Mutating a minibinder against a glyceraldehyde 3-phosphate dehydrogenase domain

The target is a bacterial protein containing a glyceraldehyde 3-phosphate dehydrogenase NAD(P) binding domain. Its site combines a stretch of β-strand with a largely hydrophobic helix face and neighbouring loops.

The target sequence is MLLMLMQHWREIVKIAINGFGRIGRSVFRILNNRENIDVVAINDIFDKGALTYLLKYDTVMGRFPEEVPLEGDILKTQSQSVKLLAELIQHLYLGRN

The starting binder, of 63 residues, is PNELGYEIVPVRNGRPVRGARLSPAMREIEREVGRRLAAMARSPALRRRFIESTERQIAAQDQ

At the outset, binder residues E7, V9 and V11 pair through their backbones with target N18, A16 and K14. The binder's first helix lies across target I23, V27, I30 and L31, and its second helix adds F50 against target I23. All structures and binding effects described here come from generating and scoring models of the interface, and none is measured. Mutations always refer to the binder, and each design is made from, and compared with, the best design so far.

For the G5T/Q61F variant, predicted binding is about the same as at the start. Loop residue G5 grazes target N18, G19 and F20, whereas threonine brushes only G19. In the second helix, phenylalanine gives up a faint contact with target F46. Binder E3 gains hydrogen bonds to the backbone of target R22 and I23, without evident net benefit, and the starting design is kept.

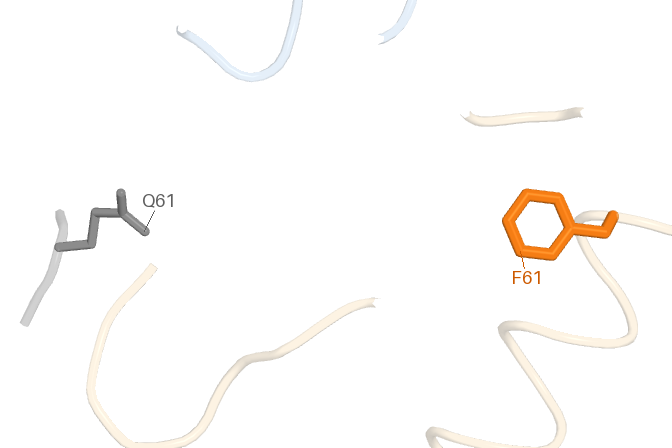
Q61F, with the old binder laid onto the new pose, the old side chain gray and the new orange; target residues, blue in close-ups, are too distant to appear here. Here and below, any dashes link polar atoms that lie close in one sampled model; a bond that most other predictions lack is treated as absent in the text.

The R15K/M40Q variant is predicted to bind the target better. Neither arginine nor lysine at loop position 15 holds a contact. In the first helix, M40 rests against target M61, while glutamine only skims target S26 and I30. Elsewhere, binder E7 gains a hydrogen bond to target Y93, and binder P16 and R18 shift their packing toward target L92 and Y93. This rearrangement may help, but neither mutation can be credited alone. Both are carried forward.

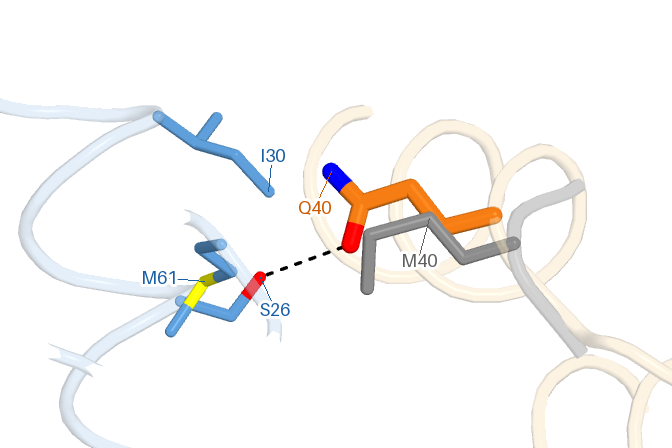
M40Q, with target S26, I30 and M61.

The G5R/E7I/V9T mutant looks, in the model, like a step backward. Beforehand, binder G5 lies lightly against target N18 and G19, E7 hydrogen bonds to target N18 and Y93, and V9 also meets Y93. The variant cannot be placed reliably, so its contacts are unknown. Isoleucine cannot make the side-chain hydrogen bonds of glutamate, which is one possible cost.

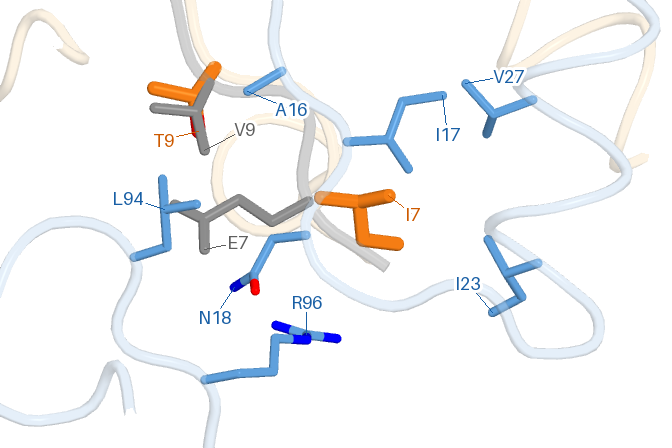
E7I/V9T, with target residues including A16, I17 and N18.

Under A25L/E28D/R36L, computed binding to the target is essentially unaffected. All three lie in the first helix. Leucine at 25 turns a slight contact with target V13 into packing against E11 and V13, position 28 stays out of contact, and leucine at 36 meets target I30 as arginine did. Binder E7 loses its bond to target Y93, perhaps offsetting the added packing. The mutations are not retained.

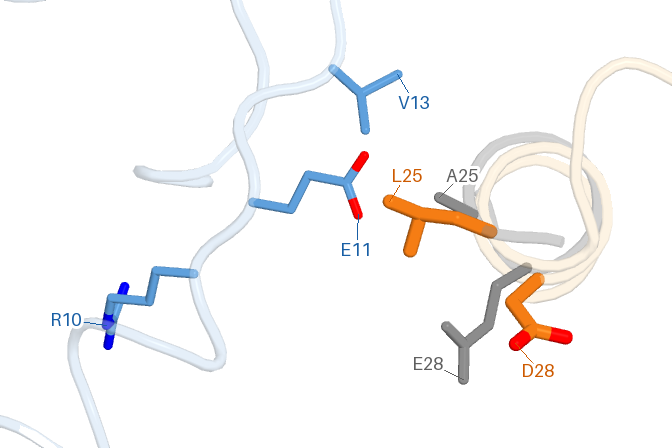
A25L/E28D, with target R10, E11 and V13.

On this prediction, P10E/L37Y/R42Q would make binding weaker. Binder L37 fits against target I23, V27 and I30; tyrosine keeps I23 but trades the other two for S26. Glutamate at strand position 10 reaches target V13, where proline only grazed K14, and loop position 42 remains marginal beside target V60. A bulky, partly polar ring may suit the aliphatic helix face poorly, although binder contacts with target L92 and Y93 are also lost.

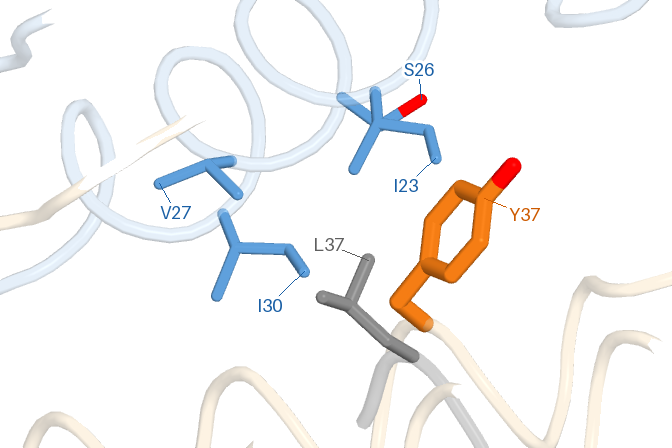
L37Y, with target I23, S26, V27 and I30.

With Y6W/V11D, modelled binding drops sharply. Binder Y6 had covered target I23 and V27, while V11 paired with the backbone of target K14 and nestled among K14, I15, A16 and V40. No dependable arrangement emerges for the variant. Burying a carboxylate in such nonpolar surroundings is probably costly, and aspartate is a poor strand former, but the larger ring at position 6 could contribute too.

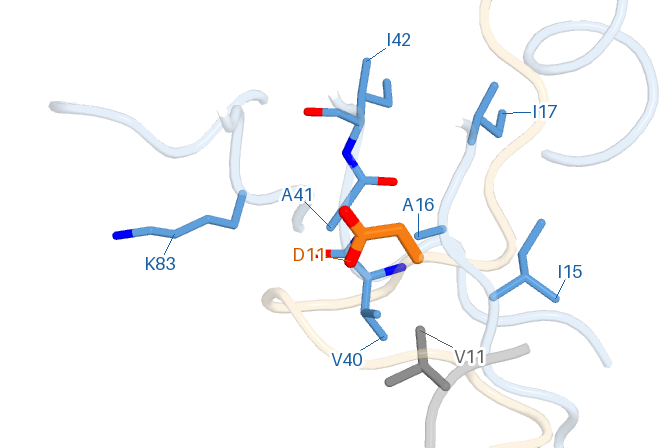
V11D laid onto the earlier design's pose, with target residues including I15, A16 and V40.

For the E7Q/V9T variant, the interface is expected to bind about as well as before. Both strand positions keep their backbone hydrogen bonds, to target N18 and A16 respectively. Position 7 loses its side-chain bonds to target N18 and Y93, and position 9 no longer leans on Y93. These side-chain contacts therefore appear dispensable, and the decline under G5R/E7I/V9T more likely involves G5R or some other effect of isoleucine. The best design so far is unchanged.

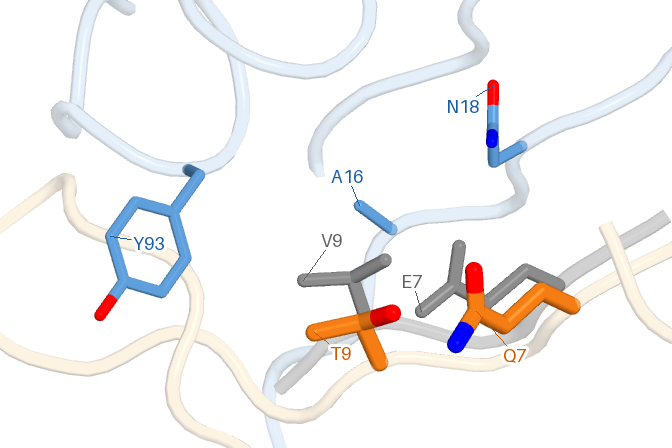
E7Q/V9T, with target A16, N18 and Y93.

The I8S/R36Q variant is predicted to bind the target worse. Binder I8 bridges the target's strand and helix at I15 and V27, which the small, polar serine scarcely reaches. Glutamine at 36 still meets target I30, so lost hydrophobic packing at position 8 is the likelier cause. Binder E32 also loses its salt bridge to target R34, and binder V33 its contact with target L31.

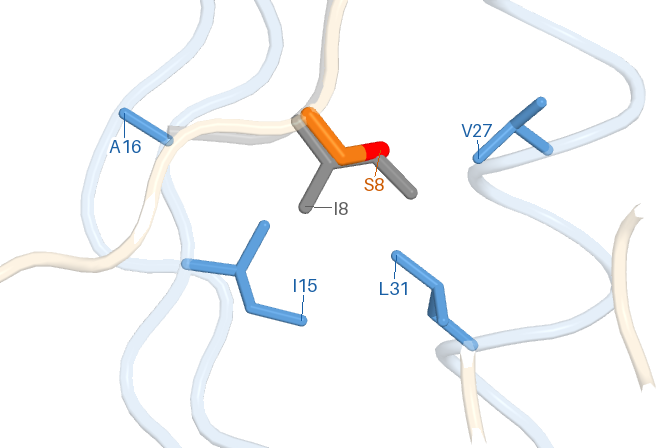
I8S, with target I15, A16, V27 and L31.

The G5E/I29M mutant looks neutral in the prediction. Glutamate, like glycine, only brushes target N18 and G19. In the first helix, I29 sits against target V13 and I37, and methionine keeps I37 while exchanging V13 for L31. One hydrophobic contact seems to substitute for another, and neither mutation is kept.

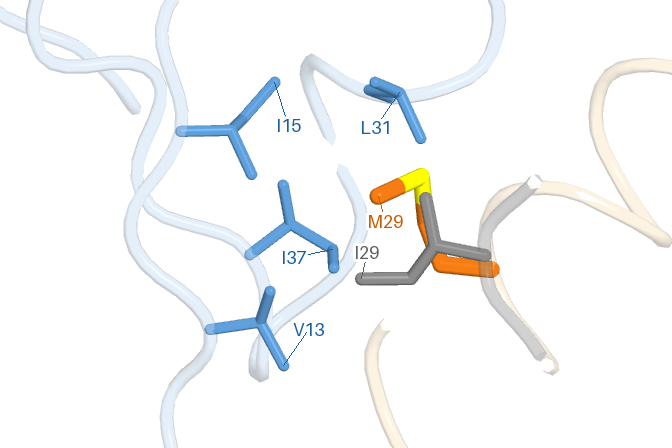
I29M, with target V13, I15, L31 and I37.

Under N2H/K15R/E30P, predicted binding to the target is better. None of these positions holds a lasting target contact before or after, and binder L37 loses its contact with target V27, so the contacts do not explain the gain. Proline restricts the backbone and might alter the shape of the first helix, but this is conjecture. The variant, with its original R15 restored, becomes the best design so far.

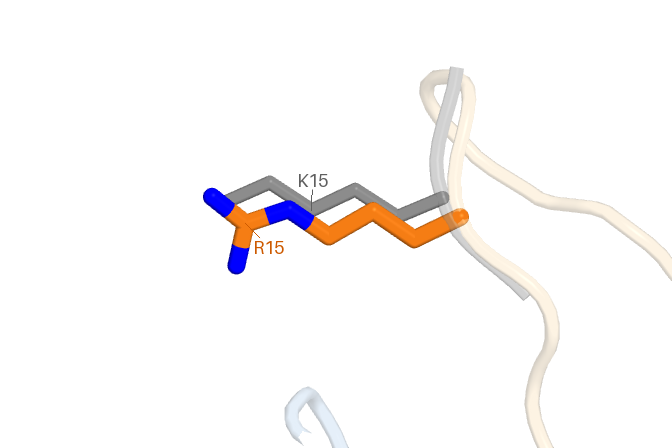
K15R, with no target residue near enough to be drawn.

On this prediction, G5S/V33W would make binding much weaker. Binder G5 is peripheral, but V33, in the first helix, lies among target V27, I30 and L31. The model finds no trustworthy placement for the variant. Since threonine and glutamate have been tolerated at position 5, the more plausible reading is that tryptophan overfills the space between the binder and target helices.

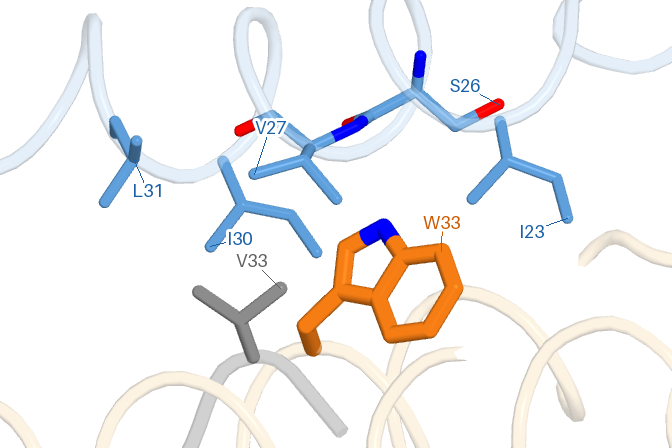
V33W, with target I23, S26, V27, I30 and L31.

With E7I/M26Y/L37N, binding falls steeply, according to the model. Isoleucine at 7 keeps the backbone pairing with target N18 but loses the side-chain bond. Tyrosine at 26, in the first helix, preserves methionine's contacts with target V13 and I15 and adds a hydrogen bond to the K14 backbone. Asparagine at 37 replaces packing against target I30 with a hydrogen bond to S26. The new polar bonds may not repay the cost of shedding water and losing hydrophobic contact, though no single mutation is isolated.

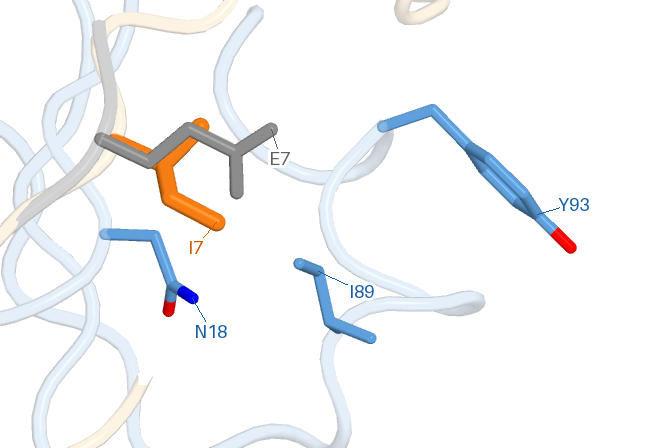
E7I, with target N18, I89 and Y93.

For the P10I/Q40M variant, the interface is predicted to bind far better. Proline at 10 only grazes target K14, whereas isoleucine settles against target V13. Being β-branched and having a backbone NH, isoleucine also suits a strand better. Q40 has no stable contact by this stage, and methionine recovers the packing with target M61. Because an earlier design improved while losing M40, P10I may be the larger contributor, but it is not tested alone. Both mutations are carried forward.

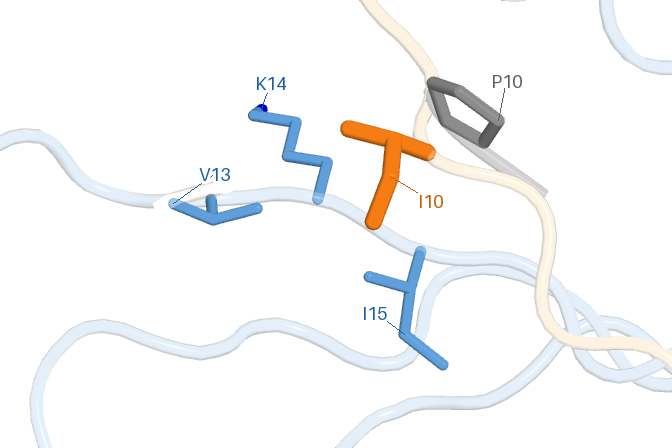
P10I, with target V13, K14 and I15.

The L4I/M26H/L37V variant is expected to bind the target far worse. Binder loop residue L4 had only skimmed target I23, while M26 met target V13 and L37 spanned target I23 and I30. The variant's position on the target is uncertain. A more polar histidine and a shorter valine could weaken two hydrophobic contacts along the same helix, and valine also favors helices less than leucine does.

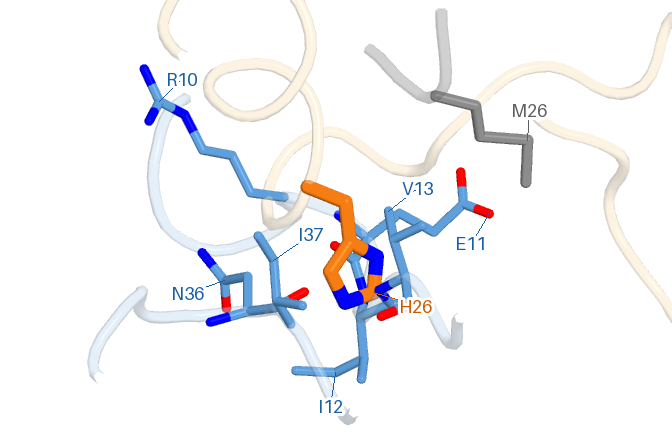
M26H laid onto the earlier design's pose, with target residues including E11, V13 and I37.

The E7W/I10F/P16H mutant looks like a large step backward in the model. Previously, binder E7 bonded to target N18, I10 rested on target V13, and loop residue P16 had no regular partner. The new contacts cannot be assigned with confidence. Two large aromatic side chains may crowd the strand and disturb its pairing.

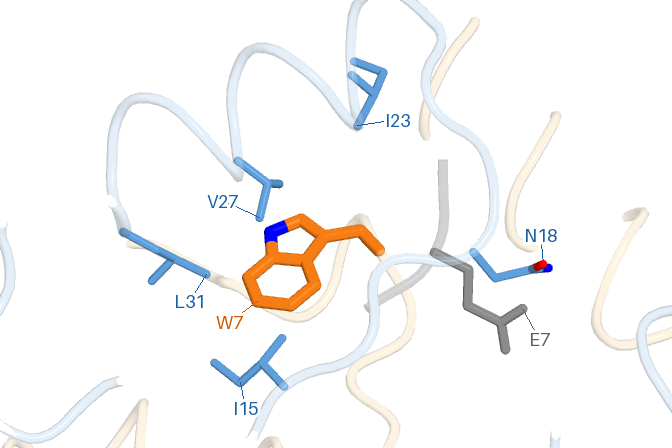
E7W, with target I15, N18, I23, V27 and L31.

Under G14R/E32R, computed binding to the target is far worse. Binder G14 had lain in a loop just touching target L94, and E32, in the first helix, formed a salt bridge with target R34. The modelled complex is too uncertain to interpret. Arginine at 32 would plausibly turn attraction into repulsion, while replacing glycine could strain the loop.

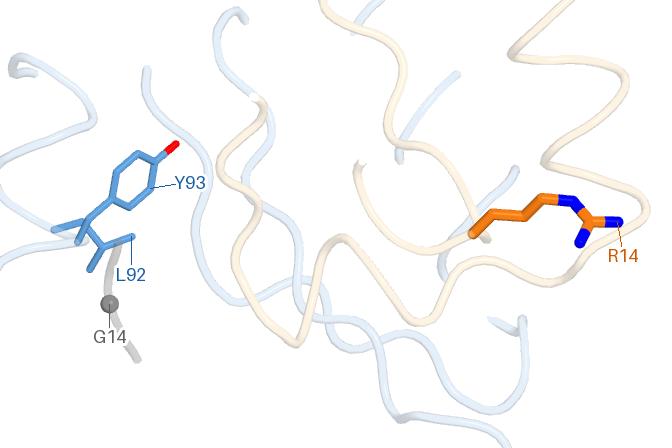
G14R laid onto the earlier design's pose, with target L92 and Y93.

The best design overall is the one produced by P10I/Q40M. Since positions 15 and 40 have reverted, it differs from the start only by N2H/P10I/E30P. It is predicted to bind far better than the starting design, through a confidently modelled interface.

Its sequence is PHELGYEIVIVRNGRPVRGARLSPAMREIPREVGRRLAAMARSPALRRRFIESTERQIAAQDQ

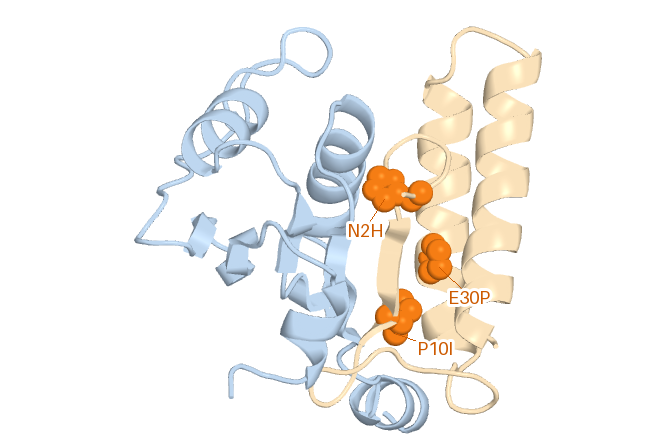
The final complex, with the target pale blue, the binder pale orange and side chains that differ from the start as orange spheres.

The predictions favor a binder whose strand pairs with target N18, A16 and K14 through positions 7, 9 and 11. Branched hydrophobic residues suit this strand, with I8 against target I15 and V27, I10 against target V13, and V11 against target K14 and I15. Position 7 accepts glutamate or glutamine, and position 9 valine or threonine. On the first helix, the favored residues are methionine at 26, isoleucine or methionine at 29, a compact valine at 33 and leucine at 37, which together cover target V13, I37 and the hydrophobic helix face. Binder Y6 and F50 add aromatic packing against target I23, M40 meets target M61, and position 36 reaches target I30 with arginine, leucine or glutamine. Complementary charges complete the interface, pairing binder E32 with target R34 and binder R12 with target E11.

Although the mutations come in groups, the predictions argue against small polar or charged residues at 8 and 11, hydrophobic replacements at 7, bulky rings at 10 and 33, polar rings at 26, exchanging leucine at 37, and reversing the charge at 32.